# Reviewing a minibinder against a DUF86 domain-containing protein

The starting design was a 93-residue minibinder that laid its third helix along a mostly helical face of a DUF86 domain-containing protein from Phycisphaerae bacterium. All structures and outcomes here were computed, and no affinity was measured.

Target: MSPRSPLARLDDMLEAVEKILRYTAGMTSDQLQADAKTLDAVIMNFSVLGEAASAVPDGIQSRWPDIPWRVITDMRNVITHQYFKVSPEILWETIQTQAPPLAEQLRDLVRTLEGESP

Starting design: MSESSKNVEEAVEELIEDGLAEEDGDYYIFKVDEKTAEYLRELGERVARAYPDERIEVEAEGDELAVRKPSNPIFLQLIFLIIMEVYEYKRRQ

This is the structural model for those sequences.
């Protein structure tokens, strides 16, 4: 009961990605760059995403090899541990091109695992 | 940072096993299509212009993208995005 289940960690990933998408919805790159509060919230959620990804068991990761589990984990280290060196340009491009398909993959993954629950 | 460089190497190795990347000296070569390679080259050029002191080197020839192995945090962020784009390209095949 105390240890978080693999499904809970995947839910953490999905929630983080959905927050990133929601917080930046309708923004331009310049608006994100100029909105320090939103930028900080996005960086926080990338940290949650990467930390949760690092805790997903290898057995689950191997079933969804198209999700770049290691890259997600390691991008967290660069983005959150060196936050004053985060490039808003790269972050915005990452959000626009990578967050939507990752959210879709995570939704499908979570649904699949929920169907396998005892 | 050395852990991040090691994990970039491991992520590229996974792409190499899938036939989507090669290692060539100081460069990684990503294999996608002409449209994706040109998009990523243009992205790299935009980032290089924004950070001229970081010596970002991204070149495209046909369906291949040559990326210098990253030596600084901005370039590391860029190569992680490029790797994610290659994974997305693979998924859509």
């Amino acid at each position: 009961m105390s240890p978080r289940s693999p499904l809970a960690r995947l839910d953490d990933m999905l929630e983080a990605v959905e927050k990133i998408l929601r917080y930046t919805a309708g923004m331009t790159s310049d608006q994100l760059q100029a909105d320090a509060k939103t930028l900080d919230a996005v960086i926080m959620n990338f940290s949650v995403l990467g930390e949760a990804a690092s805790a997903v068991p290898d057995g689950i990761q191997s079933r969804w090899p198209d999700i770049p589990w290691r890259v997600i984990t390691d991008m967290r280290n660069v983005i959150t541990h060196q936050y004053f060196k985060v490039s808003p340009e790269i972050l915005w491009e990452t959000i626009q091109t990578q967050a939507p398909p990752l959210a879709e993959q995570l939704r499908d993954l979570v649904r699949t695992l929920e169907g396998e629950s005892p | 940072m050395s852990e991040s460089s090691k994990n970039v190497e491991e992520a590229v190795e996974e792409l190499i096993e899938d036939g989507l990347a090669e290692e060539d000296g100081d460069y990684y070569i990503f294999k996608v299509d002409e449209k994706t390679a040109e998009y990523l080259r243009e992205l790299g050029e935009r980032v290089a212009r924004a950070y001229p002191d970081e010596r970002i080197e991204v070149e495209a020839e046909g369906d291949e993208l040559a990326v210098r192995k990253p030596s600084n945090p901005i370039f590391l962020q860029l190569i992680f995005l490029i790797i994610m784009e290659v994974y997305e390209y693979k998924r859509r095949q």

On the binder's helix 3, F80, L81 and M84 covered a patch formed by target V71, M75, V78, I90 and T94, while Q77 hydrogen-bonded to the backbone of a target loop. The flanks were charged: binder E10 and E14 in helix 1 paired with target R70, and binder R46 in helix 2 with target E93.

## Design 1

Mutating A to K at position 50 and P to A at position 73 was predicted to strengthen binding, and this design became the incumbent, the best so far. In helix 2, A50 had only grazed target E89, whereas lysine reached a hydrogen bond with target Q33. Position 73 lost its packing against target K85, although removing proline may have suited helix 3. Neither mutation was tested alone.

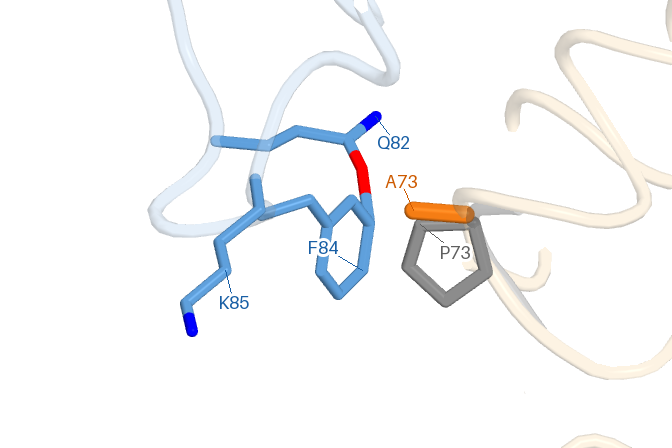
P to A at position 73 near target Q82, F84 and K85, with the old side chain gray, the new one orange and target residues blue. Throughout, dashed lines are the polar contacts of just the one model drawn; the text goes by what most predictions agree on, which may be fewer bonds.

## Design 2

With K to F at position 90, the design ranked lower and was dropped. This helix 3 lysine had formed a salt bridge with target D66, and phenylalanine found no lasting contact. An acidic loop residue probably favored a positive partner over an aromatic ring.

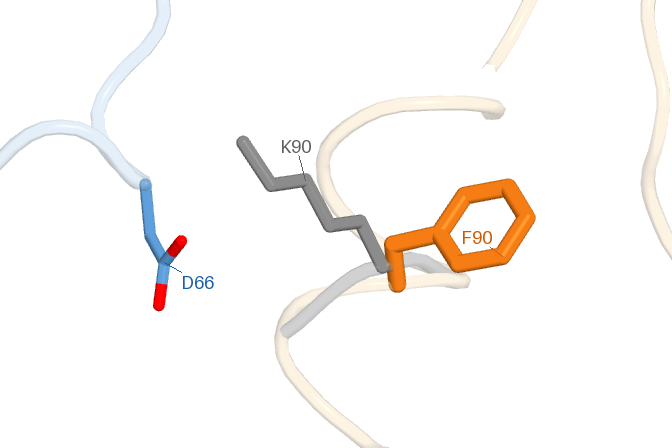
K to F at position 90, beside target D66.

## Design 3

The mutation E to D at position 54 was predicted to be tolerated, with no gain, so the incumbent stayed. Neither acid at this loop position held a contact with the target, which may explain why shortening the side chain mattered little.

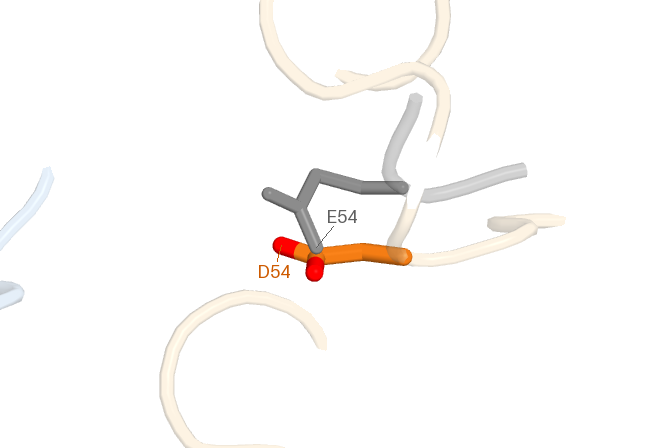
E to D at position 54, with no target residue near enough to draw.

## Design 4

Combining Y to K at position 39 with K to F at position 90 was expected to give a weaker binder, and neither was kept. In helix 2, K39 formed a salt bridge with target E93 in place of tyrosine's hydrogen bond, but lost target T97. Binder R46 meanwhile lost its own bridge to that glutamate. The bridge to target D66 disappeared again, so K39 could not be blamed separately.

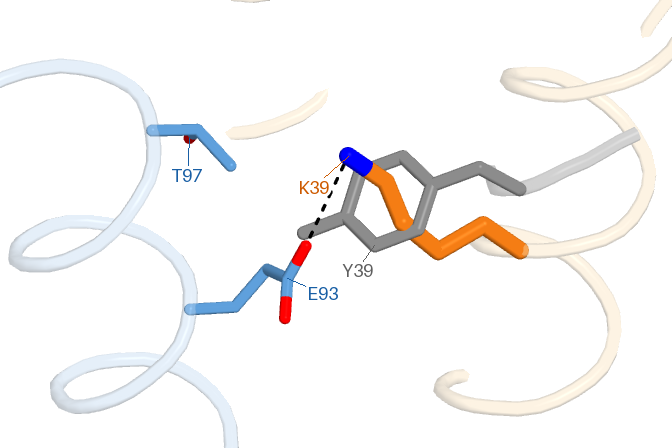
Y to K at position 39, near target E93 and T97.

## Design 5

Together, F to L at position 80 and E to T at position 85 were predicted to be advantageous, and both entered the incumbent. Leucine covered the same target residues as the ring: V71, D74, M75 and V78. Threonine kept the hydrogen bond to target Q98 but lost that to T97. An easier fit or less negative charge near target E93 could have helped, but these helix 3 changes were not separated.

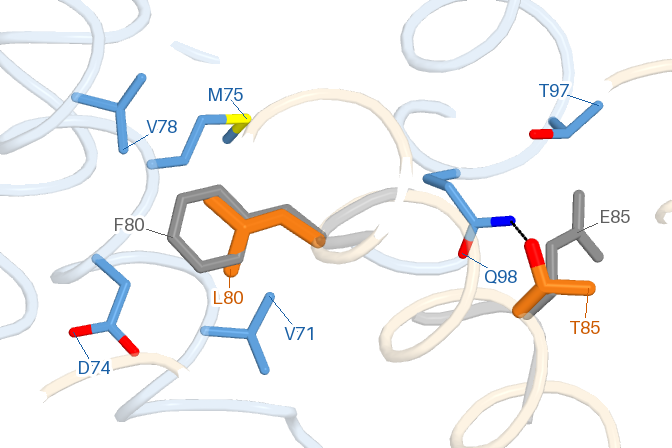
F to L at position 80 and E to T at position 85, with target V71, D74, M75, V78, T97 and Q98.

## Design 6

Changing E to K at position 88 was predicted to weaken binding, so glutamate remained. The helix 3 side chain left target P101 and hydrogen-bonded to the backbone of target T97. Nearby, binder R91 gained a salt bridge with target D66 but lost target Q105. The new polar contacts apparently did not repay the lost packing.

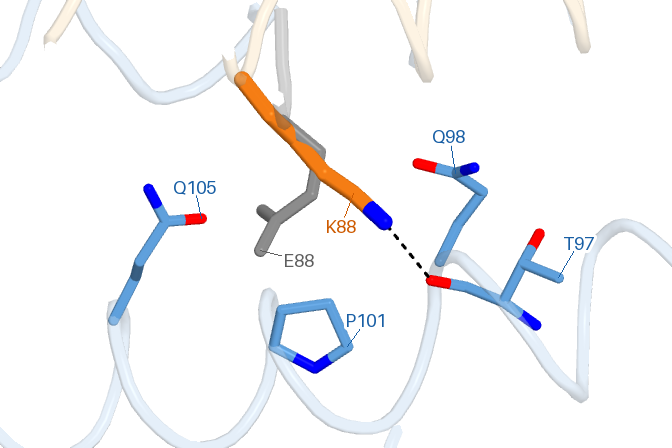
E to K at position 88, among target T97, Q98, P101 and Q105.

## Design 7

A design carrying A to Y at position 73 and Q to Y at position 77 ranked lower and was set aside. Y73 added a hydrogen bond to target H81, and Y77 lay against target M75, V78, I90 and L91. However, glutamine's hydrogen bonds to the backbone of target K85 and S87 vanished, a plausible cost because exposed loop backbone needs polar partners.

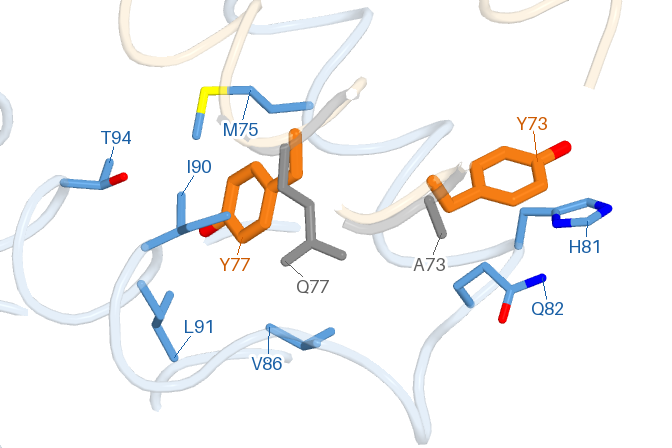
Q to Y at position 77 and A to Y at position 73, near target M75, H81, Q82, I90 and L91.

## Design 8

Mutating V to Y at position 8 and A to E at position 11 left the ranking about level and the incumbent in place. In helix 1, position 8 still only brushed target D74. E11 hydrogen-bonded to the backbone of target V71 but brought negative charge close to target D74, so gain and repulsion may have cancelled.

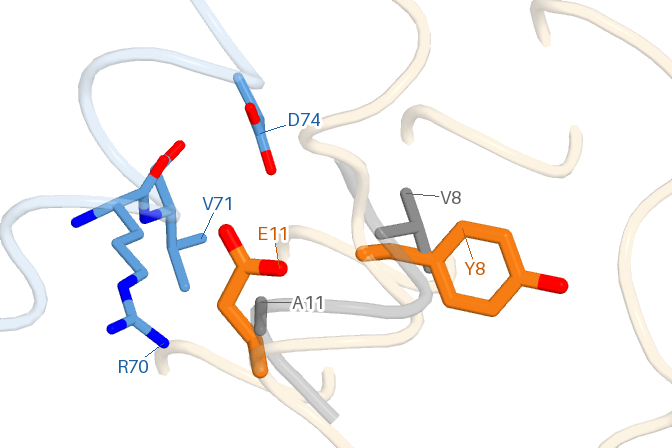
A to E at position 11 and V to Y at position 8, facing target R70, V71 and D74.

## Design 9

The pairing of K to H at position 50 with Q to V at position 77 was predicted to be severely damaging and was rejected. Histidine touched target E89 but lost lysine's salt bridge to it and hydrogen bond to target Q33. Valine kept target I90, yet had no amide to bond with the loop backbone. Either loss of polar contacts could have contributed.

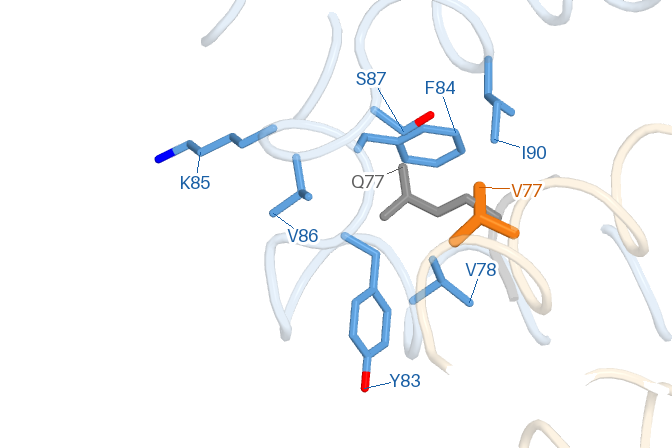
Q to V at position 77, near target V78, K85, V86, S87 and I90.

## Design 10

With Q to T at position 77 and Y to F at position 87, a weaker binder was expected, and the incumbent stood. Farther along helix 3, F87 still rested on target P68. Threonine packed against target M75, V78 and I90 without bonding to the loop backbone, suggesting that position 77 needed reach as well as polarity.

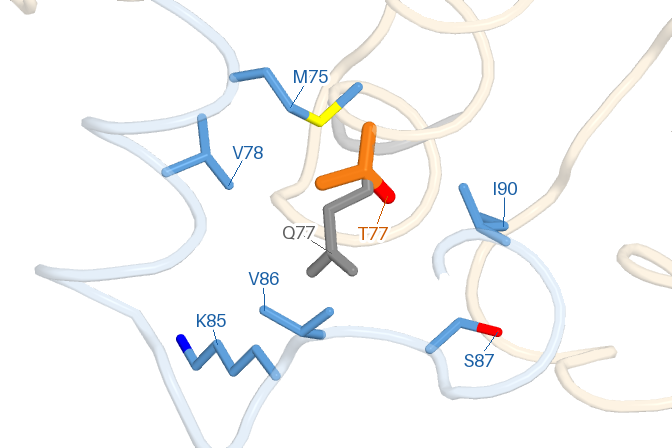
Q to T at position 77, with target M75, V78, K85, S87 and I90.

## Design 11

Exchanging M to L at position 84 was predicted to be neutral and was not adopted. Leucine preserved this helix 3 position's contacts with target V71 and Q98 and added P68. A hydrophobic residue of similar bulk seemed to serve about equally well.

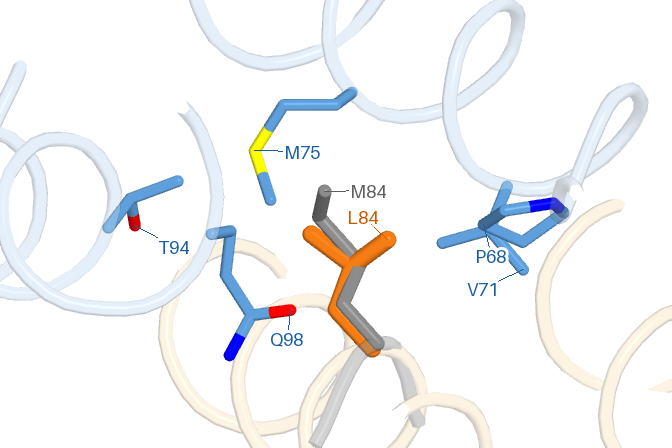
M to L at position 84, among target P68, V71, M75, T94 and Q98.

## Design 12

The mutation R to H at position 91 ranked lower, leaving arginine in place. Late in helix 3, arginine had spanned target D66 and Q105. Histidine hydrogen-bonded to the aspartate but no longer touched the glutamine, so its shorter reach may have been the cost.

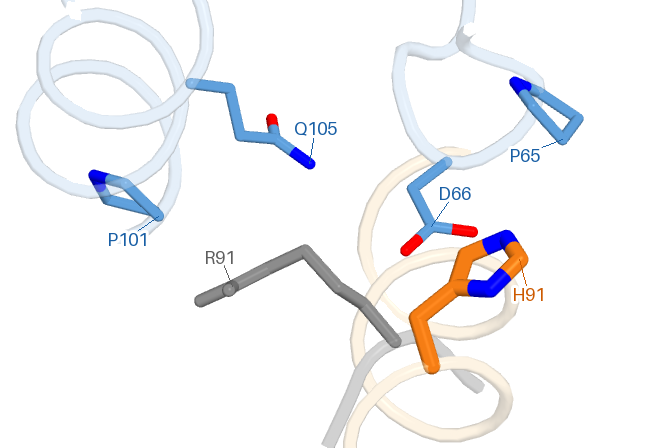
R to H at position 91, near target P65, D66, P101 and Q105.

## Design 13

Changing L to M at position 78 was predicted to weaken binding and was discarded. Leucine in helix 3 had only skimmed target I90, and methionine pressed more fully against it. Its neighbor, binder Q77, lost the backbone bond to target K85 and packing on V86, which may have outweighed the gain.

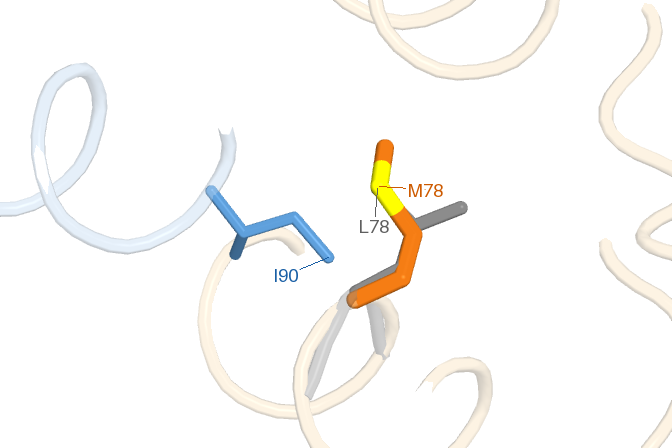
L to M at position 78, beside target I90.

## Design 14

Mutating L to Q at position 81 and Y to F at position 87 was predicted to be damaging, and both were left behind. Q81 hydrogen-bonded to target T94 and T97 but gave up leucine's packing on target I90 and Q98. F87 added target V71, while binder Q77 lost its bond to target K85. A polar amide probably suited this hydrophobic patch poorly, though it was not tested alone.

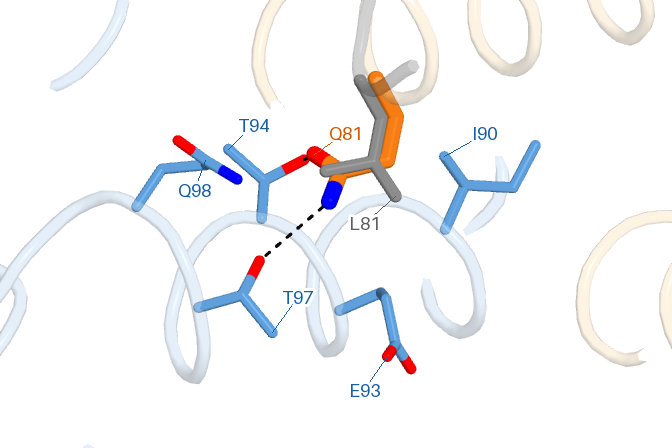
L to Q at position 81, with target I90, E93, T94, T97 and Q98.

## Design 15

The design with L to V at position 78 ranked below the incumbent and was not kept. Valine packed against target I90 with no losses elsewhere, so the contacts did not explain the result. Its beta-branched shape, generally less favorable in helices, was one possible cause.

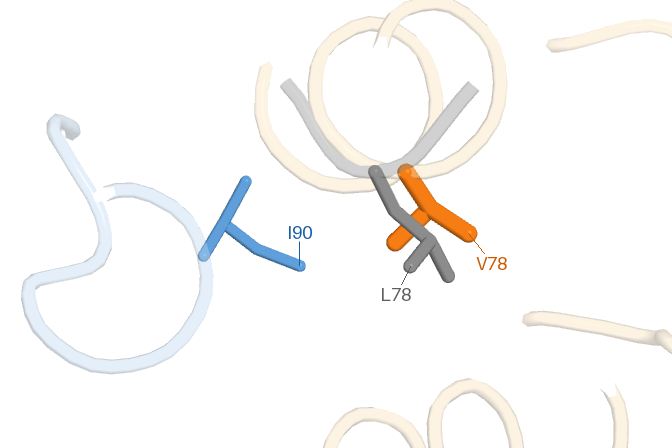
L to V at position 78, next to target I90.

## Design 16

Substituting E to I at position 88 was expected to yield a weaker binder, and glutamate again stayed. Isoleucine retained target P101 and added Q98, leaving no explanation in the contacts. Since lysine also ranked lower, the negative charge itself may have mattered.

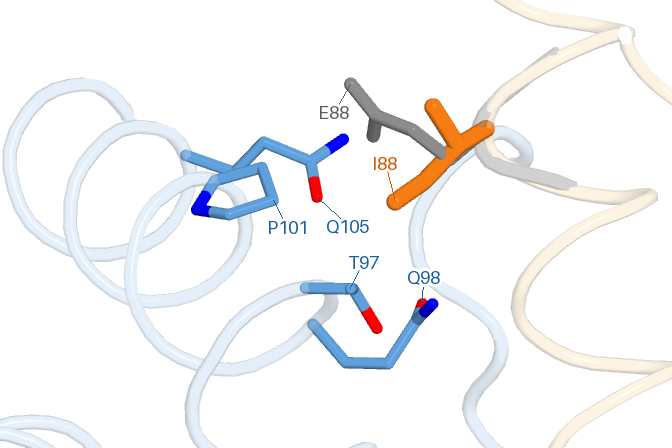
E to I at position 88, near target T97, Q98, P101 and Q105.

## Design 17

Introducing L to M at position 80 and M to T at position 84 was predicted to weaken binding, so the incumbent held. M80 touched the same target residues as leucine, whereas T84 kept target Q98 but lost V71. The small polar residue may have left the patch underfilled, although M80 could also have contributed.

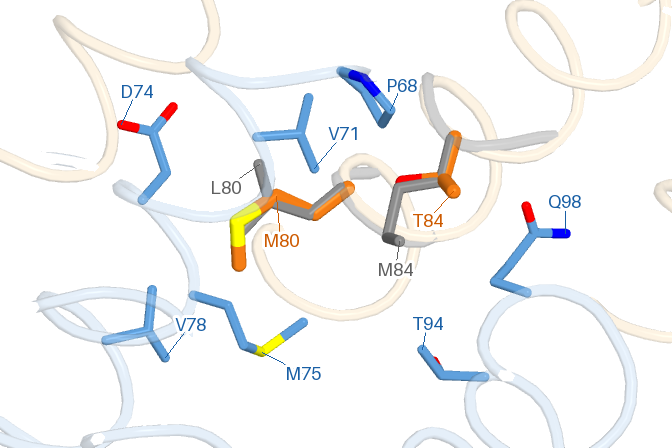
L to M at position 80 and M to T at position 84, with target V71, D74, M75, V78 and Q98.

## Design 18

With A to Q at position 11 and L to I at position 81, the design ranked far lower and was dropped. Q11 gained hydrogen bonds to target D74 and the backbone of R70. I81 lost target I90 and Q98, and binder T85 and Y87 lost contacts too. Leucine's shape may have mattered beyond its hydrophobicity, but the paired mutations left this uncertain.

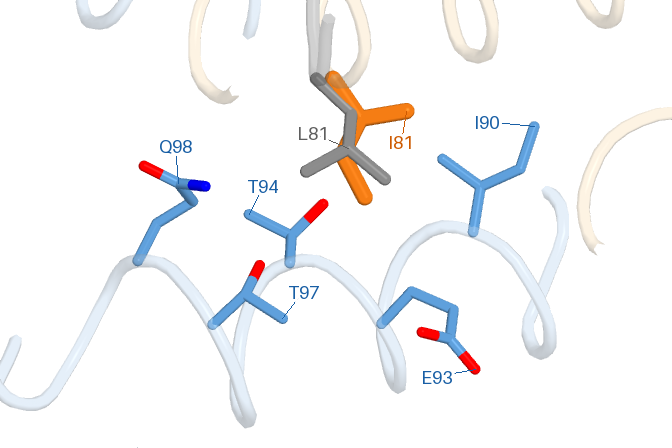
L to I at position 81, among target I90, E93, T94, T97 and Q98.

## Design 19

Changing L to H at position 76 was predicted to strengthen binding, making a new incumbent. Leucine in helix 3 had scarcely reached target V78, whereas histidine packed against it and hydrogen-bonded to target D74. Binder S4 also gained a bond to that aspartate. A polar ring seemed well matched to this boundary between hydrophobic and acidic surface.

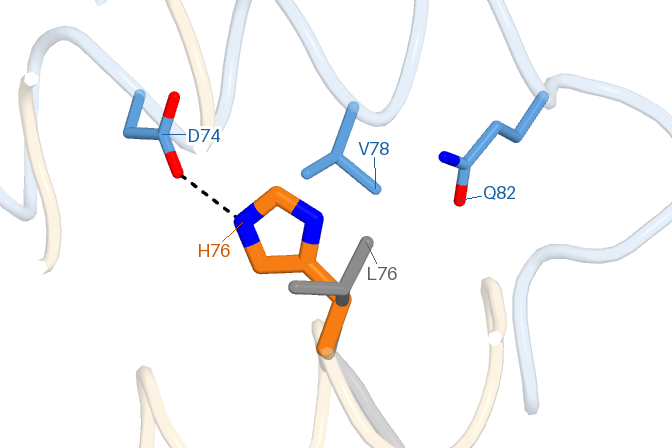
L to H at position 76, near target D74, V78 and Q82.

## What the target wants

Design 19 was the best overall and ranked far above the start, with a confidently predicted interface. It carried K50, A73, H76, L80 and T85.

Final design: MSESSKNVEEAVEELIEDGLAEEDGDYYIFKVDEKTAEYLRELGERVARKYPDERIEVEAEGDELAVRKPSNAIFHQLILLIIMTVYEYKRRQ

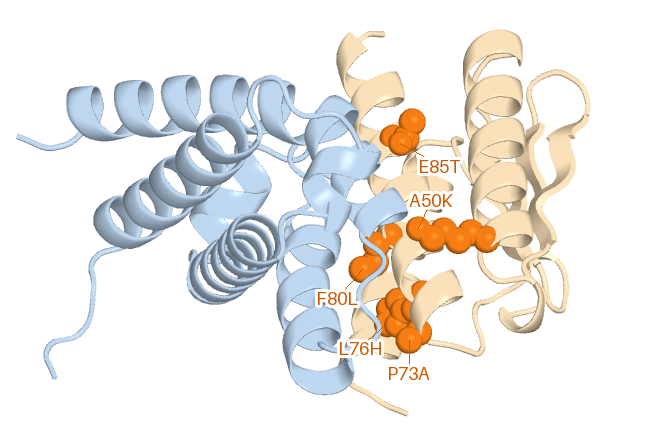
The final complex, with the target pale blue, the binder pale orange and side chains changed from the start as orange spheres.

The predictions favored a hydrophobic center on helix 3: binder L80, L81 and methionine or leucine at 84, facing target V71, M75, I90 and T94. Around it they favored well-placed polar groups, with binder Q77 reaching the target loop backbone, H76 meeting target D74, K90 pairing with target D66, and a long R91 extending to target Q105. Binder L78 and E88 outranked their replacements, while K50, A73, L80 and T85 were supported only as pairs.

The predictions argued against replacing Q77 or putting polar or beta-branched residues at 81 and 84, though that evidence came from combined mutations. Added contacts were a poor guide when existing packing or backbone hydrogen bonds were lost in exchange.